The binding site on translation initiation factor 6 from Nitrososphaerota poses a mixed chemical problem: an exposed strand edge offers backbone hydrogen bonds, while the helices and loops around it present both nonpolar and charged side chains. A 92-residue minibinder must accommodate all of these at once. All structures and binding effects described here come from modeling and have not been tested by experiment.

Target sequence: MDIIRLNVYRNPNIGIFLRSNDSHVLIPQGLSKNKVNIIKKYLDVSSLTISIGGSHLIGALTVMNNNAIMVSKLAEGYEIKKIEKQTGLNVVKLESKFTAIGNLIAVNDKGAIVSTLLTEKNVKQISESLQVTVKKMNISSINLAGALINATNKGAIVHPGITKKEIEIVSEVLKVNVEPATVNSGTPYVSSGITANSKNILVGNQTSGPELHILSKAFGI

Starting binder sequence: SNFLVVDKDTIADMVEEAAKNGEKAKNYKLIIEILKKFLGVKDVKGLSPKEVEKLIKELIKKLKSPKNQKELKKILSKHLGVKEENIILDFQ

Here is the predicted structure of the unmutated complex.
Amino acid sequence: MDIIRLNVYRNPNIGIFLRSNDSHVLIPQGLSKNKVNIIKKYLDVSSLTISIGGSHLIGALTVMNNNAIMVSKLAEGYEIKKIEKQTGLNVVKLESKFTAIGNLIAVNDKGAIVSTLLTEKNVKQISESLQVTVKKMNISSINLAGALINATNKGAIVHPGITKKEIEIVSEVLKVNVEPATVNSGTPYVSSGITANSKNILVGNQTSGPELHILSKAFGI
Amino acid sequence: SNFLVVDKDTIADMVEEAAKNGEKAKNYKLIIEILKKFLGVKDVKGLSPKEVEKLIKELIKKLKSPKNQKELKKILSKHLGVKEENIILDFQ
Repeated sequence: MDIIRLNVYRNPNIGIFLRSNDSHVLIPQGLSKNKVNIIKKYLDVSSLTISIGGSHLIGALTVMNNNAIMVSKLAEGYEIKKIEKQTGLNVVKLESKFTAIGNLIAVNDKGAIVSTLLTEKNVKQISESLQVTVKKMNISSINLAGALINATNKGAIVHPGITKKEIEIVSEVLKVNVEPATVNSGTPYVSSGITANSKNILVGNQTSGPELHILSKAFGI
Repeated sequence: SNFLVVDKDTIADMVEEAAKNGEKAKNYKLIIEILKKFLGVKDVKGLSPKEVEKLIKELIKKLKSPKNQKELKKILSKHLGVKEENIILDFQ
């Protein structure tokens, strides 16, 4: 497994712009051809250039595993149809009052940790669409589970304020080892700086050597 | 293996930060060495935004050369402690 340090839009918070599973990466417009090629090569996936509601904040506006893709209510019909056609996956608009659903949901193929801000109707929709067991909880009293946890089917990293008891719950739900971490030289909102799948990790280029070591440990390689 | 991507944006960020912050910029010594090596420029402190933009364009133009990319990898490796083989350059 490789870890690749790069930026998107000259911004080390790459996770707000990119979203990936093990088959596809969703990429905003305006990246060079070569940067797109590096992203798809090192994630070992096909790429799709898209917007969500006209926005470039793909990572903040989507949630994705290998079973399905959920998108913000901001998504336009033509965007949904294009994603469905190009990925072959079901695309479901989460019926939540919150638009930045990527900040509220952490998911892999086994489970999801979701913010207590979401309704029981939202939880049911997430469970059915992504085909996962869902646990509604906050991490260290912060209601942004998707921003605080980044998971693949190989491992997960989480905000360093997470308690030992919370690690046990998250690990049981996601069925992976969970490591407290930072990215980009101390950023505790770990999903902001990373896009990962079961194969490889992309992370912002301000990520330090010690942080890279923790990422390697967390994701099992 | 871990890899570092260095592209046009990486170079632009380093030059702009050095021009704005001088020796306080994170990679000041690195980018000054790069500028000196490829453009003969010794300092960027106090340059206007237009002068900085022109400098970045001229530097990127030089860095498209395979010969210069090989030399750039040596400079980056020395300053950043990343093996030359783990540096990905993209100046298309």

Each step mutates the reference, the best binder so far.

## Step 1: F3D/D9W

Binder Phe3 pairs its backbone with target Ile3 and Arg5 and rests against target Asp2, Ile4 and Tyr42; binder Asp9 touches target Arg10. F3D/D9W gives a large predicted loss, with no reliable pose. An acid beside target Asp2 may be repelled, though the tryptophan could also contribute.

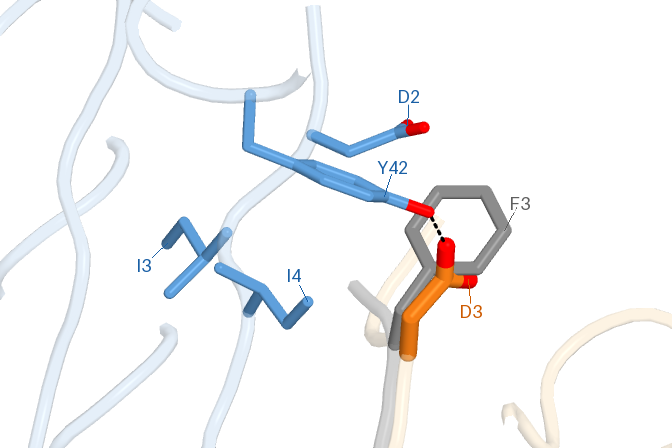
F3D near target Asp2, Ile4 and Tyr42, with the old side chain gray, the new one orange and target residues blue. The close-ups each come from a single predicted structure, whose polar contacts are dashed; the description keeps to bonds found in a majority of the models.

## Step 2: D13G/D90N

Binder Asp13 forms a salt bridge with target Arg10, and binder Asp90 hydrogen-bonds to target Asn34. Predicted affinity is lower for D13G/D90N, and its placement is uncertain. Both mutations remove a negative charge, and glycine may also loosen the helix.

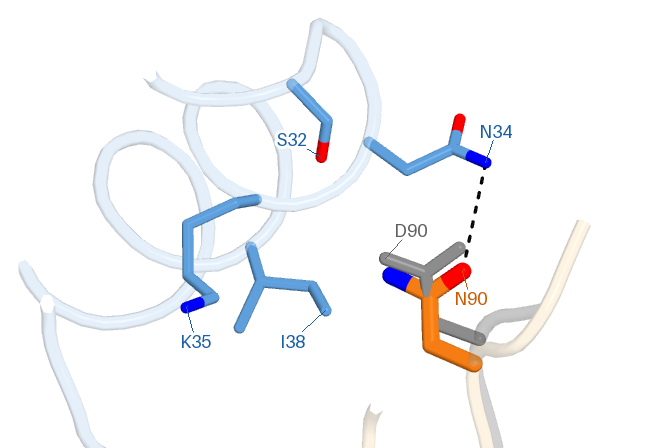
D90N near target Ser32, Asn34, Lys35 and Ile38.

## Step 3: F3L/D90H

These mutations replace the binder's ring beside target Tyr42 and its acid beside target Asn34. The variant greatly underperforms in silico. Without a dependable pose, neither change can be singled out.

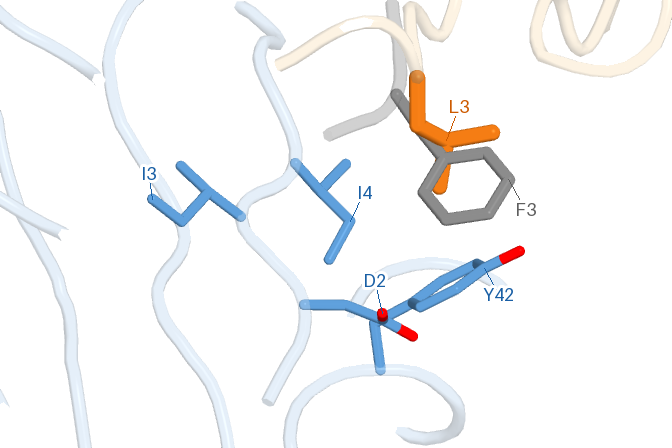
F3L, laid onto the reference pose, near target Asp2, Ile4 and Tyr42.

## Step 4: T10L/K26S

Binder Thr10 only grazes target Asn205, as binder Lys26 does target Ser185 and Gln206. T10L/K26S is predicted to diminish binding, and no convincing complex emerges. Such marginal contacts do not explain the loss.

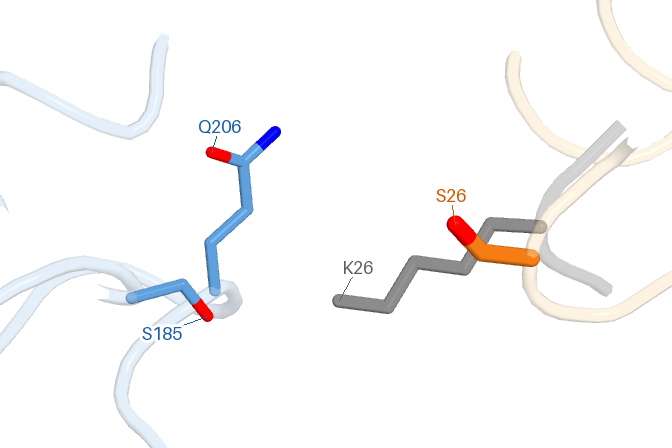
K26S near target Ser185 and Gln206.

## Step 5: F3E

This single mutation puts an acid in place of the binder ring that touches target Asp2, Ile4 and Tyr42. Predicted binding is much weaker, with no trustworthy pose. The loss belongs to position 3 alone and is consistent with repulsion from target Asp2.

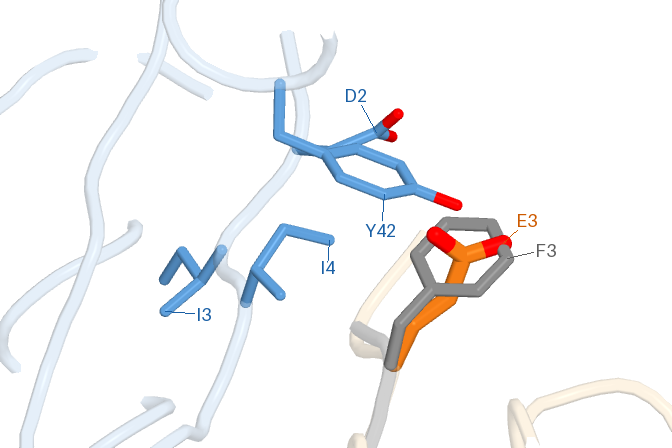
F3E near target Asp2, Ile4 and Tyr42.

## Step 6: N2F

Binder Asn2, in the first strand, contacts only target Leu212. N2F far outperforms the reference in silico and takes its place. The ring reaches target Ile3, Leu212, His213 and Ser216, probably burying nonpolar surface between the target's strand and helix that asparagine left exposed. Binder Asp13 fits less closely against target Arg10 but keeps its salt bridge.

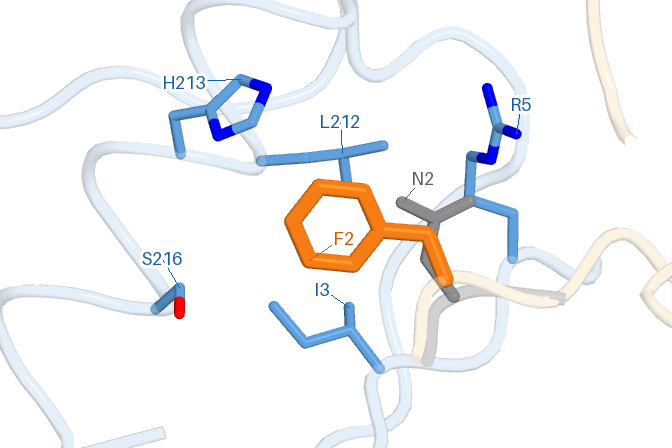
N2F among target Ile3, Leu212, His213 and Ser216.

## Step 7: F3D/E16R

Binder Phe3 now lies against target Asp2 and Ile4, while binder Glu16 forms a salt bridge with target Arg10. F3D/E16R brings a steep predicted loss, and the model cannot place the binder with confidence. Each mutation plausibly sets like charges together.

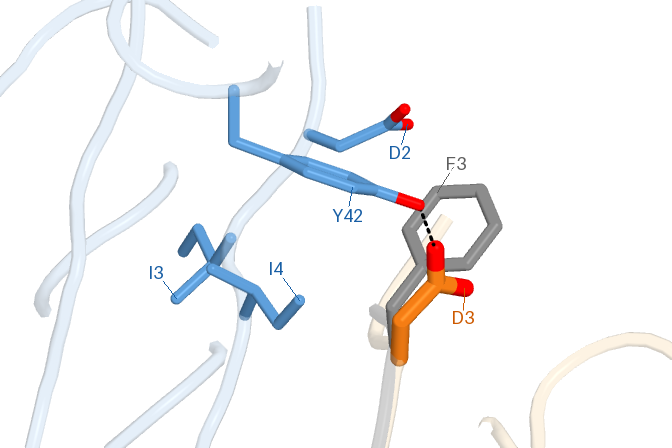
F3D beside target Asp2, Ile3, Ile4 and Tyr42.

## Step 8: F3K/K26R

The mutations replace binder Phe3, beside target Asp2 and Ile4, and binder Lys26, which brushes target Ser185. Predicted affinity is higher, and both are carried forward. Binder Lys3 preserves the backbone pairing and touches target Tyr42, binder Ser1 gains a hydrogen bond to target Asp2, and binder Arg26 remains peripheral. Lysine may suit this spot because it combines a hydrocarbon stem with a charge opposite to that of target Asp2, but its contribution is not isolated.

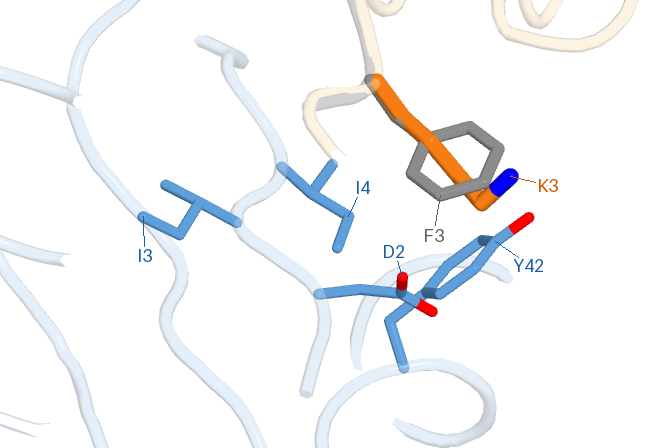
F3K near target Asp2, Ile4 and Tyr42.

## Step 9: D9N/E16R

Binder Asp9 touches target Arg10, and binder Glu16 pairs with its charge. D9N/E16R is predicted to diminish binding sharply. Binder Asn9 keeps its contact, but binder Arg16 brings a positive charge close to target Arg10, probably turning attraction into repulsion.

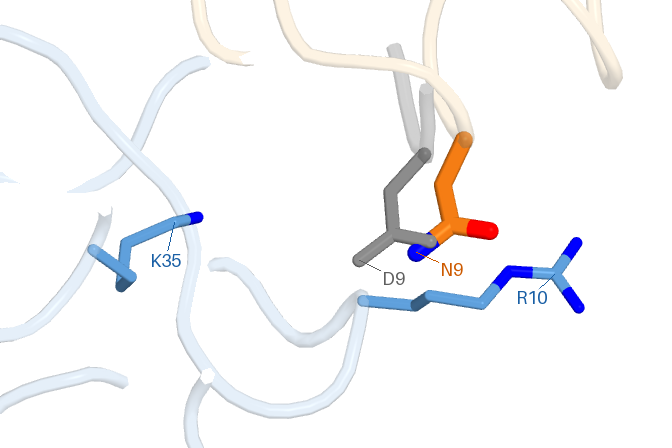
D9N near target Arg10 and Lys35.

## Step 10: S1E/E16Q

Binder Ser1 hydrogen-bonds to target Met1, Asp2 and Ile3, and binder Glu16 bridges to target Arg10. Predicted binding is far weaker with S1E/E16Q. Binder Glu1 loses the backbone bond to target Met1 and the side-chain bond to target Asp2, while binder Gln16 hardly reaches target Arg10. Either change could account for the drop.

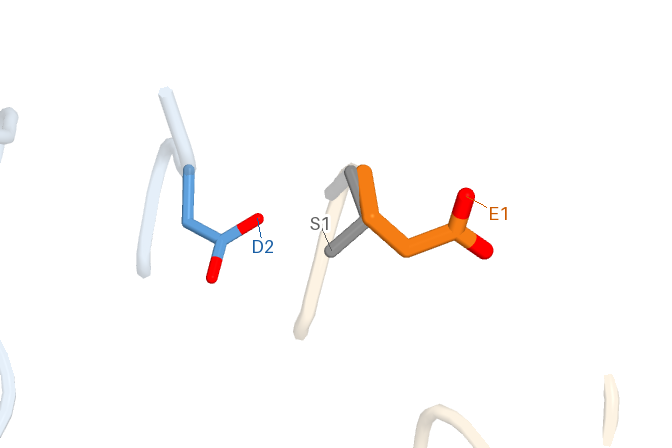
S1E beside target Asp2.

## Step 11: L4I/D9E

Binder Leu4 rests against target Arg5, and binder Asp9 against target Arg10. L4I/D9E yields a predicted gain and becomes the reference. Both contacts persist, and binder Glu9 adds a salt bridge to target Lys35. The longer reach of glutamate is a likely reason, although isoleucine's preference for strands may also help.

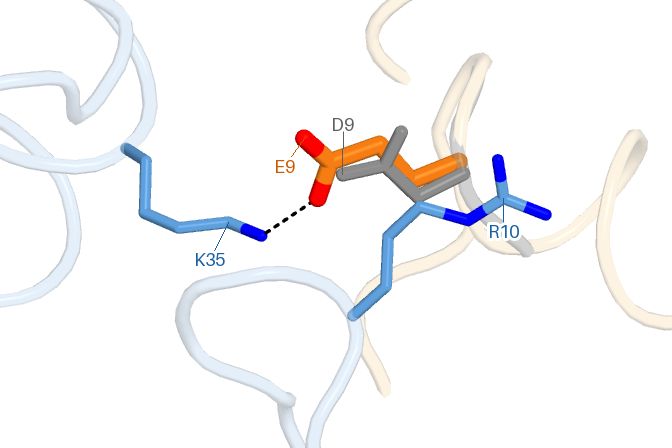
D9E near target Arg10 and Lys35.

## Step 12: V82K/D90H

Binder Val82 skims target Arg5, and binder Asp90 hydrogen-bonds to target Asn34. V82K/D90H underperforms badly in silico. Binder His90 keeps the hydrogen bond and adds contact with target Ile38, binder Lys82 stays marginal, and binder Lys3 loses touch with target Ile4. These contacts explain little, but added positive charge may be unwelcome near the target's basic residues.

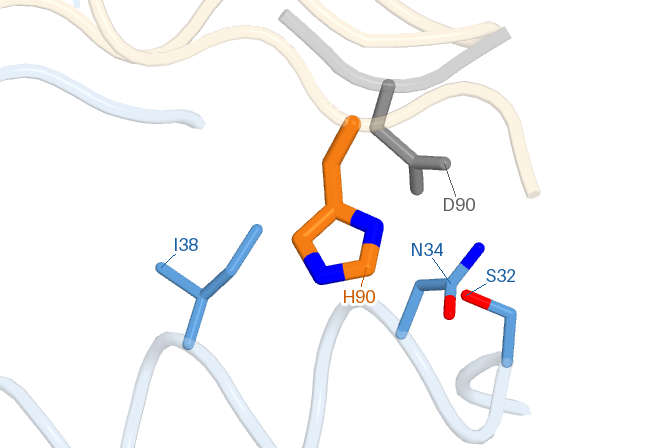
D90H near target Ser32, Asn34 and Ile38.

## Step 13: E9K

Binder Glu9 touches target Arg10 and pairs with target Lys35. Reversing its charge makes predicted affinity much lower and leaves the pose unresolved. Lysine is probably repelled by both basic neighbors.

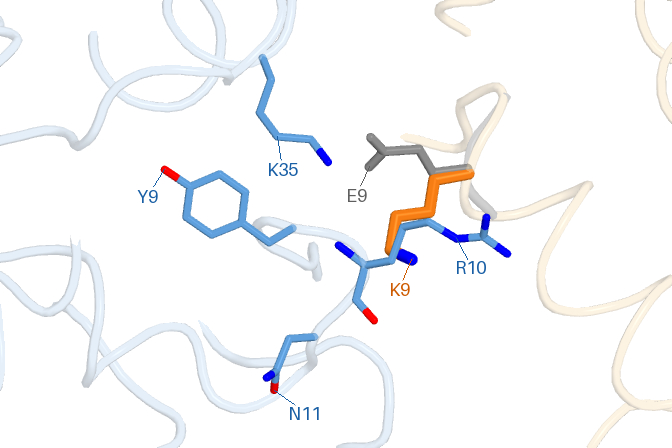
E9K, laid onto the reference pose, near target Arg10 and Lys35.

## Step 14: D7K/Q92E

Binder Asp7 forms a salt bridge with target Lys35, whereas binder Gln92 has only a glancing contact with target Asn34. The predicted loss from D7K/Q92E is large, and no reliable complex forms in the model. Charge reversal beside target Lys35 is the likelier cause, though it is not tested alone.

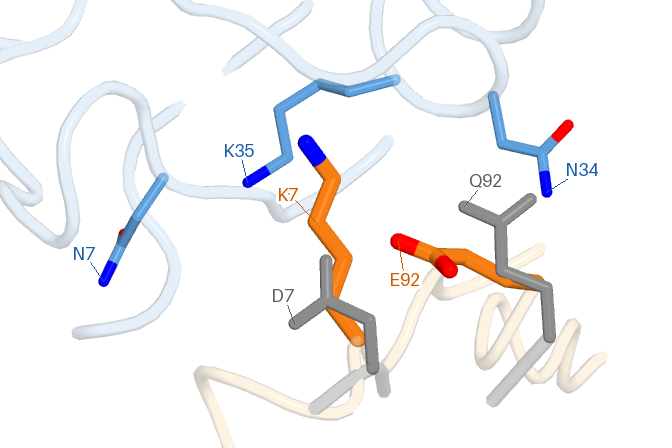
D7K/Q92E, laid onto the reference pose, near target Asn7, Asn34 and Lys35.

## Step 15: I4V/D13L

Binder Ile4 lies against target Arg5, and binder Asp13 bridges to target Arg10. Predicted binding is weaker for I4V/D13L. Binder Val4 retains its contact, but binder Leu13 merely brushes target Asn7 and Arg10, which points to the missing salt bridge as the cost.

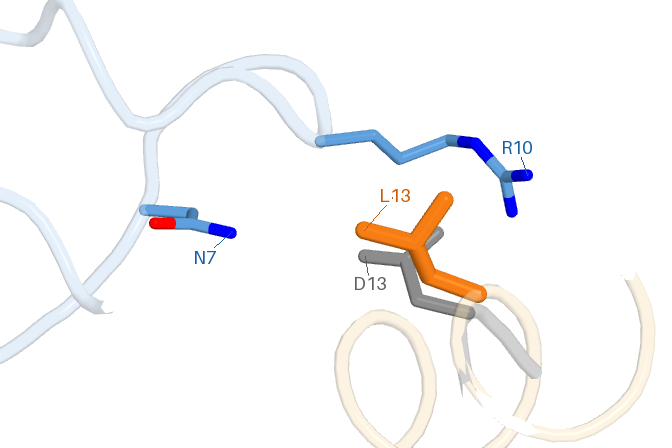
D13L near target Asn7 and Arg10.

## Step 16: E16N

Binder Glu16, salt-bridged to target Arg10, becomes a shorter, neutral amide. The result is a large predicted loss. Binder Asn16 scarcely contacts the arginine, and with nothing else mutated, this suggests that the ion pair matters greatly.

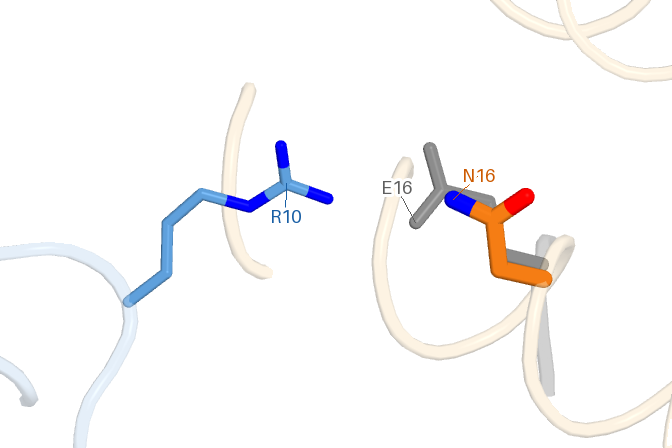
E16N near target Arg10.

## Step 17: F2S/E9W

Binder Phe2 sits among target Ile3, Leu212, His213 and Ser216, and binder Glu9 spans target Arg10 and Lys35. F2S/E9W has far lower predicted affinity. Binder Ser2 touches only target Ile3, binder Trp9 keeps the contact with target Arg10 but forfeits the salt bridge, and binder Ser1 loses backbone bonds to target Met1 and Asp2. Lost burial and lost charge pairing probably both contribute.

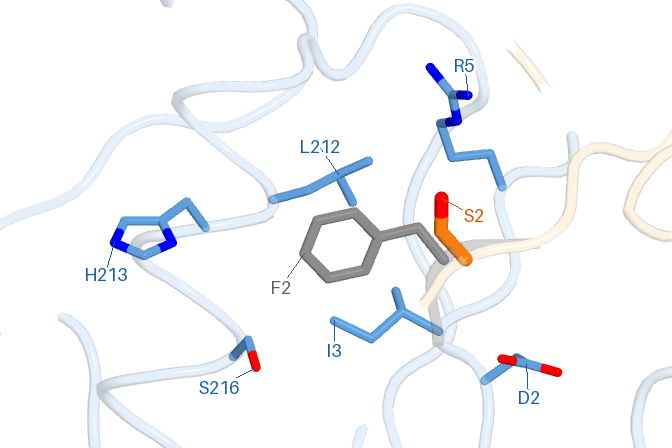
F2S among target Ile3, Leu212, His213 and Ser216.

## What the target asks of a binder

The best design is the reference from step 11, carrying N2F/F3K/L4I/D9E/K26R. Its interface is modeled with confidence, and its predicted binding is far stronger than that of the starting binder.

Final binder sequence: SFKIVVDKETIADMVEEAAKNGEKARNYKLIIEILKKFLGVKDVKGLSPKEVEKLIKELIKKLKSPKNQKELKKILSKHLGVKEENIILDFQ

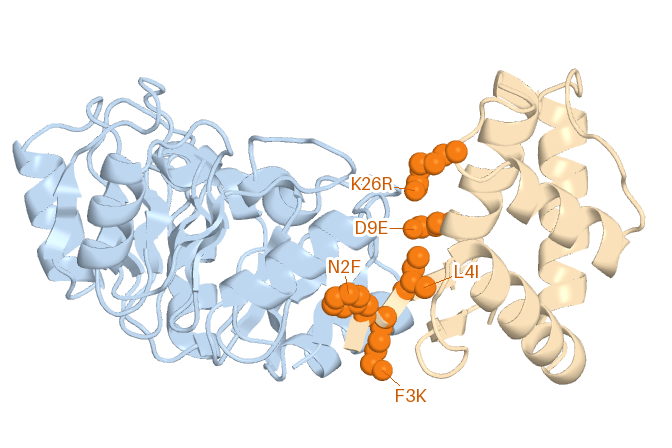
The final complex, with the target pale blue, the binder pale orange and side chains that differ from the start as orange spheres.

The predictions favor a binder strand whose positions 1, 3 and 5 pair with the backbone of target Met1, Ile3 and Arg5. Along that strand, they favor serine at 1, a large nonpolar ring at 2 against target Leu212 and His213, and a branched aliphatic side chain at 4 against target Arg5. Lysine suits binder position 3, near target Asp2 and Tyr42, although it is tested only alongside K26R. Binder Val5 and Ile88, never varied, cover target Ile38 and Tyr42, respectively.

Beyond the strand, the predictions favor acids: binder Asp7 and Glu9 facing target Lys35, binder Asp13 and Glu16 facing target Arg10, and, less certainly, binder Asp90 beside target Asn34. Single mutations support this most directly at positions 9 and 16. The changes to avoid are neutralizing or reversing these charges, shrinking binder Phe2, and placing an acid at binder position 3 beside target Asp2.